Student: Which surface of the target does the binder cover?

Tutor: The target is an HTH LytTR-type domain-containing protein from Collinsella, possibly just one domain of it. The binder, an 88-residue minibinder, covers a strand near the target's N-terminus and the neighbouring loops. All structures and binding outcomes here are computed predictions, not measurements.

Student: These are the sequences.

Target: MAQKHLTVQSGNALICLPLESIRYLESRRHYLIVHARCGTFRIRGKISEYAERLVCAGFVRTHRCYLVRIASDVKIRTVEVELADGTRIPVGRSYRETLLQVNS

Starting binder: QKYKTVKLEGIFKFTQEQIEEIISIAIKYTDGGMIIFFRLKQNGPYEKDRSRIEVPIKSKESRDKFIKEIREFLKENGLEDKLKIKVQ

Modelled complex:
């Protein structure tokens, strides 16, 4: 059973974000920022746990601080990935081998 | 645009299982926007909580299919009389 969404609590609302609408997650010290088509959202948790949960949905850890959904329009380069909107996300040295396996 | 959002409204509090089932239905028909579950706070100690769900829909055909499935869900859960479906 593949997960297709991520939920976010925002005040009196529970917001369900389809995974296809999420571009990448960014780690901060005590929270993550979800960068979605409709906006940005803060969630709790460790980026490593999300990397495991979302691997089947095409999310790949590119950096200690970034987890990126690799869609067909994402350009994978040696030191960065470029998203469809031109956003560039770094690729850490220790993450390059994993990313090459996705690109192959 | 024209058939963008289906709303469910009423005095009801969904269980977590019911929320997940509604999401599983909605995801098939959404345009990729946010599915929002509002729980409106009571205005006083004697007023009941209100709930609203907003589902963005990708087409008129998807709207009709979503409404059909969601009505079956409401019937199975005994909620037909507690929640109203609206289209905007």
């Amino acid at each position: 059973m593949a997960q297709k969404h991520l939920t976010v609590q925002s005040g009196n609302a529970l917001i369900c974000l389809p995974l296809e609408s999420i571009r990448y997650l960014e780690s901060r010290r005590h929270y993550l920022i979800v960068h979605a088509r409709c906006g940005t959202f803060r969630i709790r948790g460790k980026i490593s746990e999300y990397a495991e949960r979302l691997v089947c949905a095409g999310f790949v850890r590119t950096h200690r601080c970034y987890l990126v959904r690799i869609a067909s329009d994402v350009k994978i380069r040696t030191v960065e990935v470029e998203l469809a909107d031109g956003t560039r996300i770094p690729v850490g040295r220790s993450y390059r081998e994993t990313l090459l396996q996705v690109n192959s | 645009q024209k058939y963008k959002t289906v709303k469910l409204e009423g005095i009801f509090k969904f269980t977590q299982e019911q929320i997940e089932e509604i999401i599983s239905i909605a995801i098939k028909y959404t345009d990729g926007g946010m599915i929002i579950f509002f729980r409106l706070k009571q205005n006083g100690p004697y007023e009941k909580d209100r709930s609203r769900i907003e589902v963005p829909i990708k087409s008129k055909e998807s709207r009709d299919k979503f409404i059909k499935e969601i009505r079956e869900f409401l019937k199975e859960n005994g909620l037909e009389d507690k929640l109203k479906i609206k289209v905007q």

Each round mutates the running best and is compared with it. What does Ile27Gln/Asp31Gln do to the binder?

Tutor: Predicted binding is reduced, so we keep the starting design. Ile27, in the binder's first helix, lies against target Lys4, and loop residue Asp31 grazes target Arg37. The variant trades a hydrophobic side chain and a charge for amides, but it has no reliable pose to show which matters.

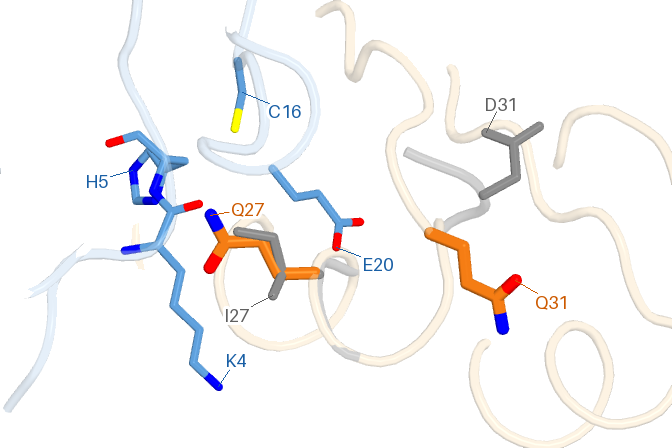
Ile27Gln/Asp31Gln laid onto the earlier pose near target Lys4, His5, Cys16 and Glu20, with old side chains gray, new ones orange and target residues blue. Only one of the repeated predictions is pictured each time, with dashes for its possible hydrogen bonds; a bond that most other predictions lack is treated as absent in the text.

Student: What about Glu20Lys/Arg39Lys?

Tutor: The modelled interaction gets weaker, and the pair is dropped. Binder Glu20, in the helix, has no consistent target contact, while loop residue Arg39 forms a backbone hydrogen bond with target Asn12. Lysine could make that bond too, but the variant's placement is uncertain, leaving the cause open.

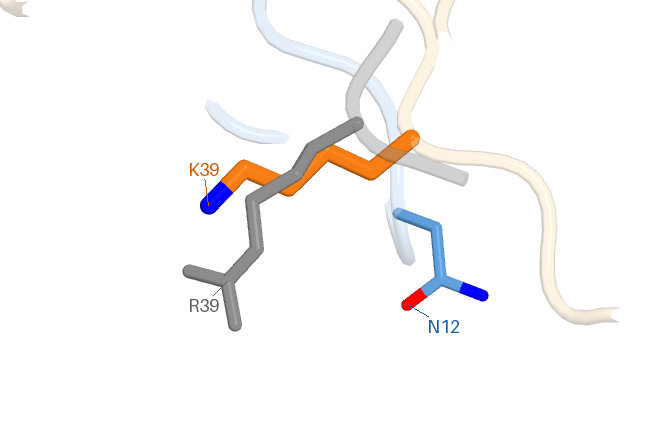
Arg39Lys beside target Asn12.

Student: And Phe37Leu/Lys41Trp?

Tutor: This pair also lowers predicted binding and is set aside. In the binder's second strand, Leu37 keeps phenylalanine's backbone bond to target Leu14 and adds packing there. Trp41 reaches target Asn12, which lysine did not steadily touch, but binder Arg39 loses its backbone bond to Asn12. The added packing may not repay that loss.

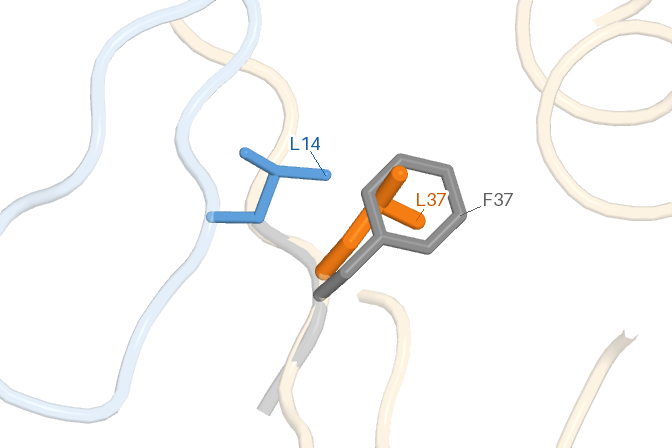
Phe37Leu beside target Leu14.

Student: How does Arg39Gly fare?

Tutor: Predicted binding is improved, giving a new running best. Glycine keeps the backbone bond to target Asn12, so that bond needs no side chain. Binder Gly32 also gains a backbone hydrogen bond to target Glu20. A more flexible loop may let the strand settle better.

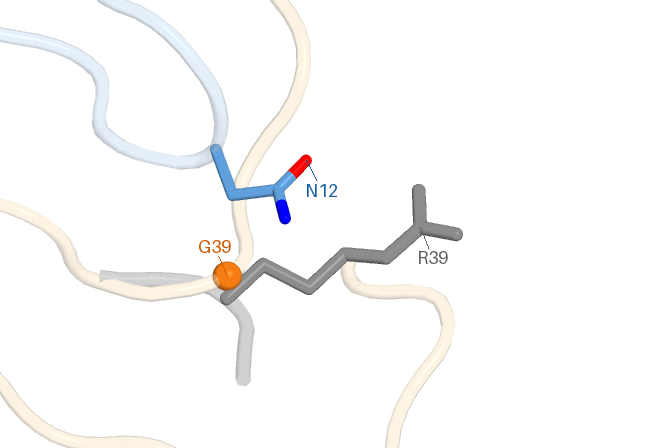
Arg39Gly beside target Asn12.

Student: What happens with Ile35Leu/Ile36Asn?

Tutor: The modelled interaction gets much weaker, so neither stays. Binder Ile35 packs against target Cys16 and pairs with its backbone, while Ile36 skims target Ala13 and Leu14. No dependable pose emerges for the variant. Beta-branched residues favor strands, so losing two may unsettle this one.

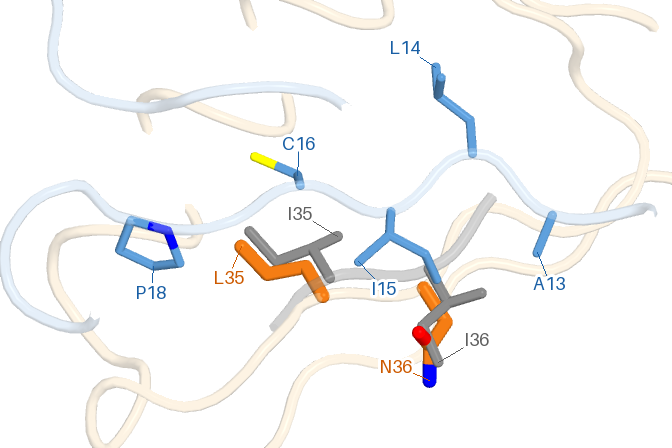
Ile35Leu/Ile36Asn along target Ala13, Leu14, Ile15 and Cys16.

Student: What about Gly32Leu/Met34Val/Ile53Val?

Tutor: The modelled interaction gets stronger, and all three are carried forward. The pose shifts. Leu32 rests against target Arg37, replacing glycine's bond to target Glu20. Where Met34 packed against target Ile15 and Cys38, Val34 pairs with the backbone of target Cys16, suggesting the strand has slid by one residue. Position 53, in the third strand, stays off the interface.

Binder Tyr3 gains a hydrogen bond and Asp31 a salt bridge, both to target Arg37, and Ile35 now meets target Ile15. The helix gives up packing against target Lys4, His5 and Pro18. No one mutation can be given the credit.

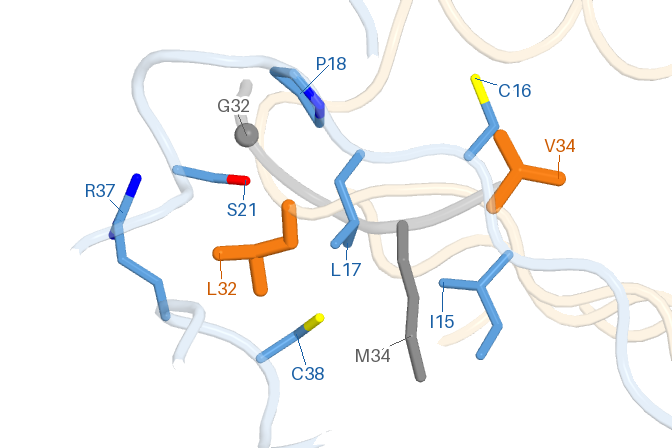
Met34Val and Gly32Leu near target Ile15, Cys16, Arg37 and Cys38.

Student: And Phe37Arg?

Tutor: It improves predicted binding and joins the running best. Binder Phe37 lies against target Ala13, whereas the arginine only brushes target Asn12 and Ala13. Binder Ile27 regains packing with target Pro18. A polar side chain may suit this spot, but the contacts do not clearly explain the gain.

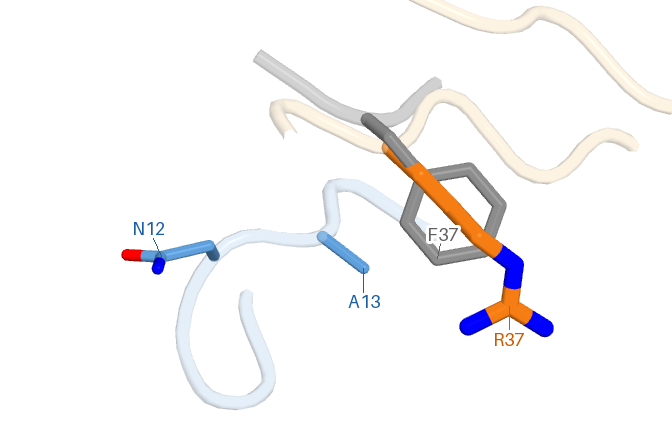
Phe37Arg near target Asn12 and Ala13.

Student: What does Asp31Asn do?

Tutor: Predicted binding is essentially unchanged, so Asp31 stays. Neutral asparagine gives up the salt bridge to target Arg37 and grazes target Pro18 and Ser21. Binder Leu32 gains a backbone hydrogen bond to that serine, while Ile27 loses target Pro18. The salt bridge appears dispensable.

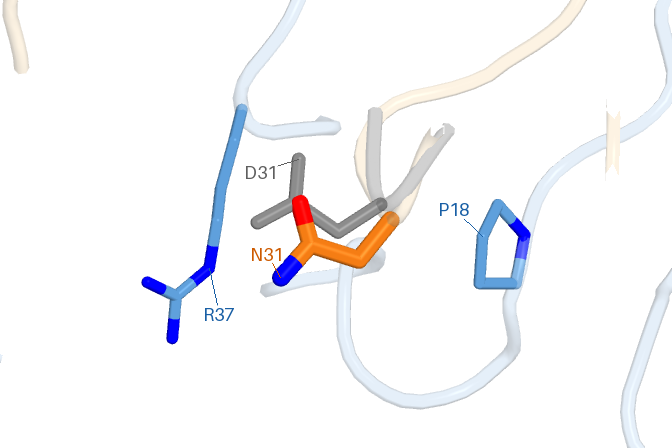
Asp31Asn near target Pro18 and Arg37.

Student: How about Asp31Glu/Phe38Gln?

Tutor: Here the modelled interaction weakens, and the running best stands. Glu31 keeps the charge but not the salt bridge to target Arg37. Gln38, in the binder's strand, loses phenylalanine's backbone bond to target Asn12. Binder Leu32 also leaves target Arg37, and Ile35 leaves target Ile15 and Phe41. Since Asp31Asn loses the bridge harmlessly, this wider loosening is the likelier cause.

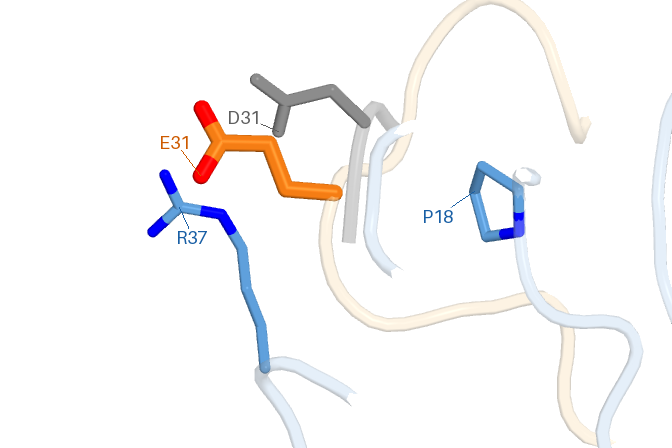
Asp31Glu near target Pro18 and Arg37.

Student: And Ile27Met/Leu32Gln?

Tutor: Predicted binding is reduced, and both are discarded. Met27 keeps isoleucine's contacts with target His5 and Pro18 and adds Cys16. Gln32 only skirts target Arg37 and its surroundings, where leucine packs. A hydrophobic side chain may suit the arginine's carbon stem better, though the two mutations are not separated.

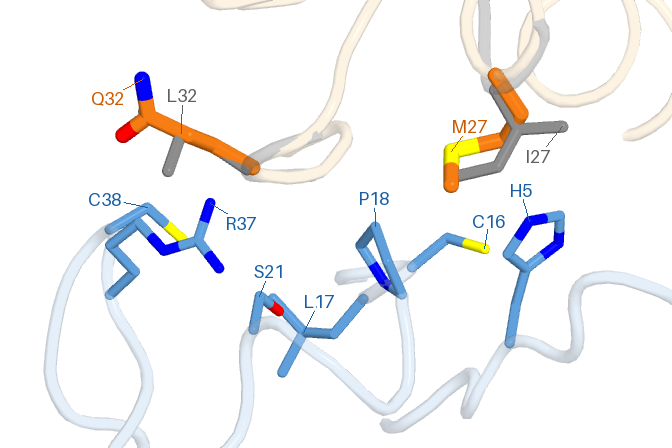
Ile27Met/Leu32Gln near target His5, Cys16, Pro18 and Arg37.

Student: What comes of Tyr3Trp/Lys58Glu?

Tutor: The modelled interaction strengthens, making this the running best. Both sit in binder loops. Trp3 exchanges tyrosine's hydrogen bond to target Arg37 for packing against target Cys38. Lys58 has no steady contact, but Glu58 forms a salt bridge with target Arg37. Binder Ile27 loses target Pro18. The larger ring, the charge reversal or both could be responsible.

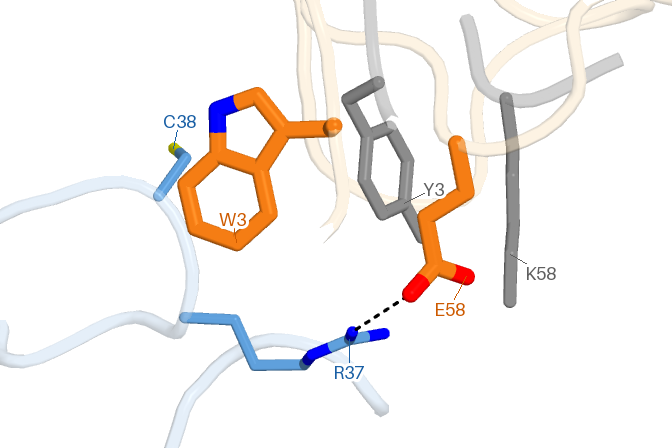
Tyr3Trp/Lys58Glu beside target Arg37 and Cys38.

Student: What about Gly33Ile?

Tutor: Predicted binding drops sharply, so glycine stays. This loop residue lightly touches target Cys16, Leu17 and Pro18. Isoleucine presses against target Pro18 and Cys38, and the pose shifts. New contacts form with target Lys4, His5 and Cys16, but binder Trp3, Leu32 and Ile35 lose their packing against target Cys38, Arg37 and Ile15, respectively. There seems to be too little room for a bulky side chain.

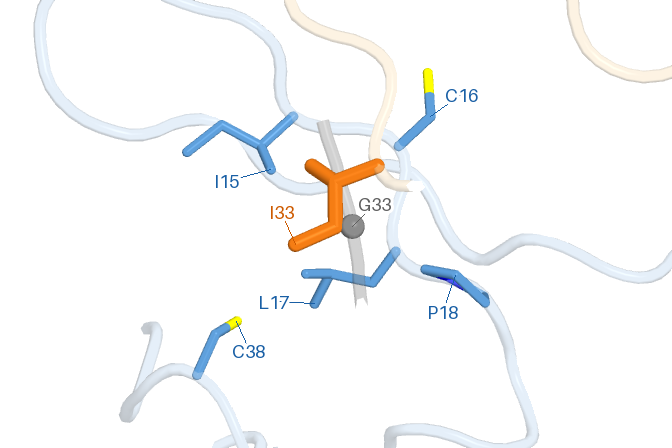
Gly33Ile near target Cys16, Leu17, Pro18 and Cys38.

Student: And Gln42Ile?

Tutor: The modelled interaction holds about level, and the mutation is not kept. Neither side chain at this binder loop position makes lasting contact with the target.

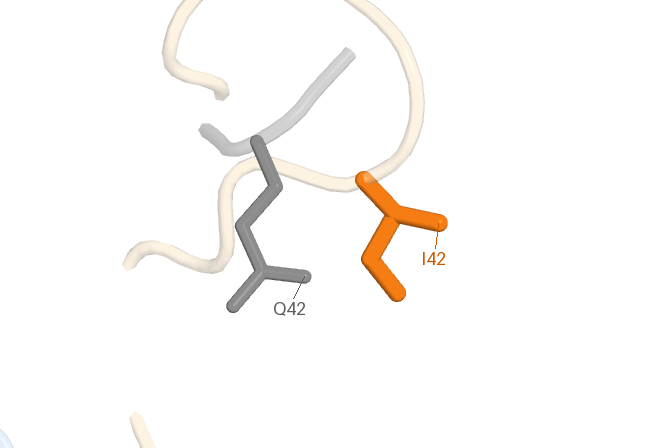
Gln42Ile, with no target residue close enough to be drawn.

Student: What does Glu58Ser do?

Tutor: Predicted binding hardly moves, so Glu58 remains. Serine only grazes target Arg37, but binder Asp31 picks up a salt bridge with it, and binder Pro56 packs against target Cys38. These may compensate for the lost bridge.

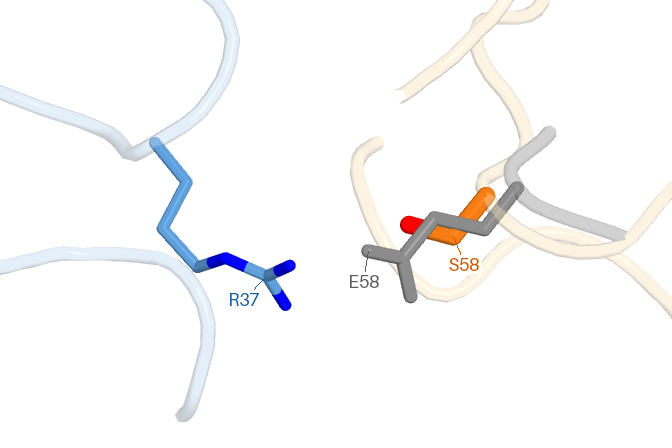
Glu58Ser beside target Arg37.

Student: And Glu58Asp?

Tutor: Again, predicted binding is about the same, and the running best stands. The shorter acid still forms the salt bridge with target Arg37, so either length seems to fit.

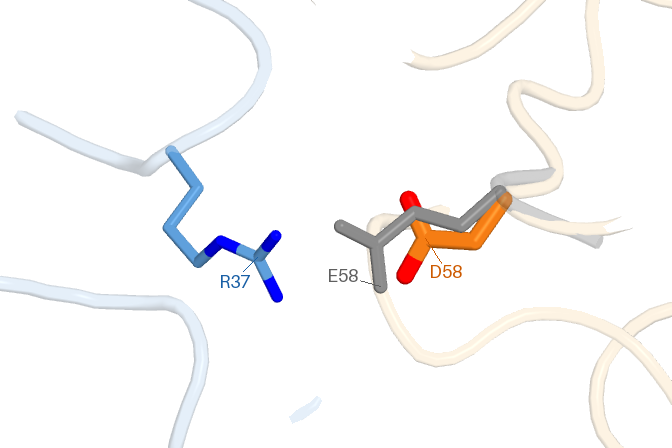
Glu58Asp beside target Arg37.

Student: What happens with Ile36Pro?

Tutor: The modelled interaction becomes far weaker, and proline is rejected. In the current pose, binder Ile36 pairs with the backbone of target Leu14. Proline lacks an amide hydrogen and distorts strands, so it probably breaks that pairing, although the variant has no trustworthy pose to confirm this.

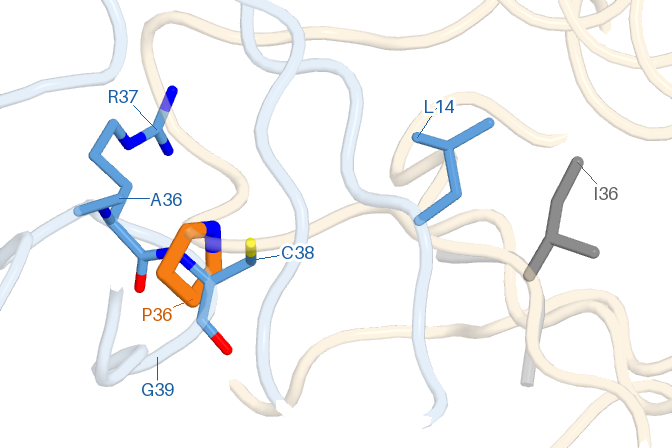
Ile36Pro laid onto the earlier pose, near target Leu14, Arg37 and Cys38.

Student: How does Phe38Leu fare?

Tutor: It leaves predicted binding much as it is, so Phe38 stays. Leucine keeps the backbone pairing with target Asn12 and adds another hydrogen bond to it from the backbone. The aromatic ring seems unnecessary.

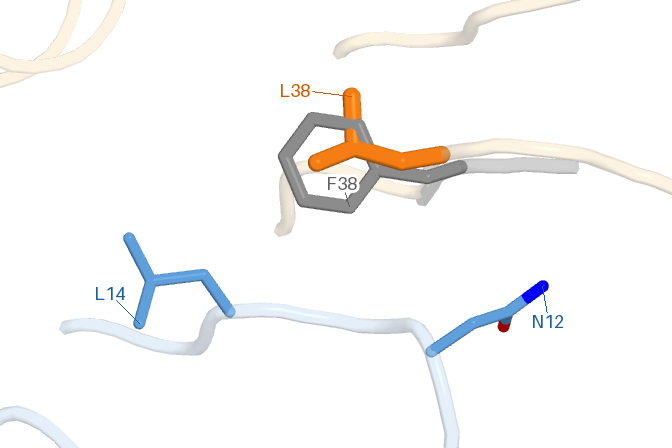
Phe38Leu near target Asn12 and Leu14.

Student: And Phe38Gln/Glu58Ile?

Tutor: There is no clear change in the modelled interaction, and neither is adopted. Gln38 loses the backbone bond to target Asn12, and Ile58 loses the salt bridge to target Arg37, each keeping only faint contact.

That points to Glu31, or its combination with Gln38, in the earlier Asp31Glu/Phe38Gln loss, though the backgrounds differ. It also suggests that Tyr3Trp/Lys58Glu owes its gain to tryptophan or to removing lysine, more than to the bridge.

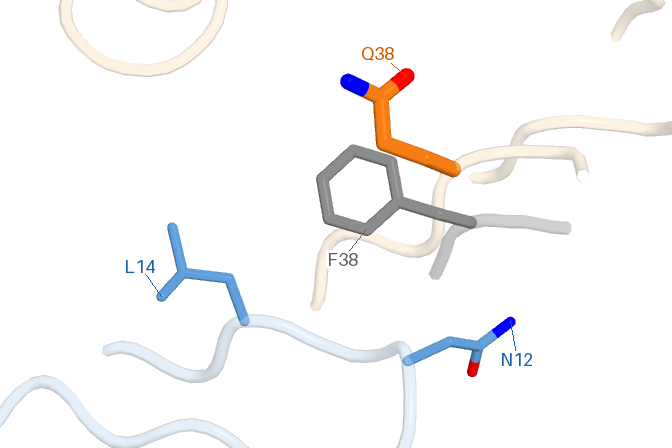
Phe38Gln near target Asn12 and Leu14.

Student: Which design is best overall?

Tutor: The one carrying Tyr3Trp/Gly32Leu/Met34Val/Phe37Arg/Arg39Gly/Ile53Val/Lys58Glu. Its predicted binding is far better than the starting design's, and its interface is modelled with confidence.

Final binder: QKWKTVKLEGIFKFTQEQIEEIISIAIKYTDLGVIIRFGLKQNGPYEKDRSRVEVPIESKESRDKFIKEIREFLKENGLEDKLKIKVQ

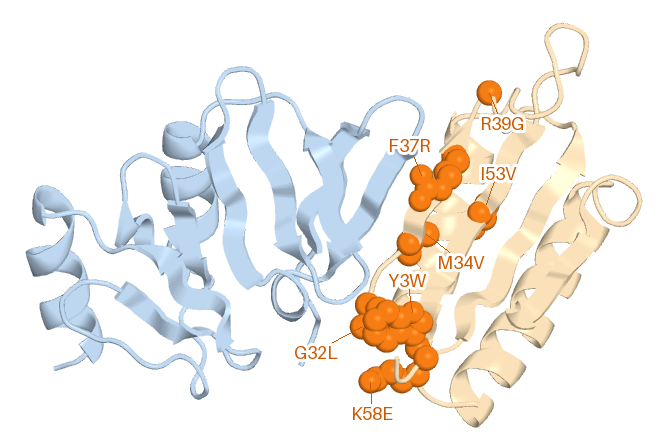
The whole final complex, with the target pale blue, the binder pale orange and side chains that differ from the start as orange spheres.

Student: So what does this target want from a binder?

Tutor: The predictions favor a strand laid along the target's own, with binder Val34, Ile36 and Phe38 pairing through the backbone with target Cys16, Leu14 and Asn12. Beta-branched residues appear to suit positions 34 to 36, while 38 is more forgiving.

Around that strand, they favor hydrophobic packing: binder Ile35 on target Ile15 and Phe41, Ile23 on Cys16, Ile27 on His5, Leu32 on Arg37 and Trp3 on Cys38. Several of these are supported only by combined mutations or by the final pose. On the binder, arginine is preferred to phenylalanine at 37, and glycine to arginine at 39. An acid at 58 can pair with target Arg37 but appears optional.

The predictions argue against bulk at binder position 33 and proline at 36. Less certainly, they disfavor polar replacements for Ile27, Leu32 and Ile36, and mutations that add a contact while displacing the existing packing.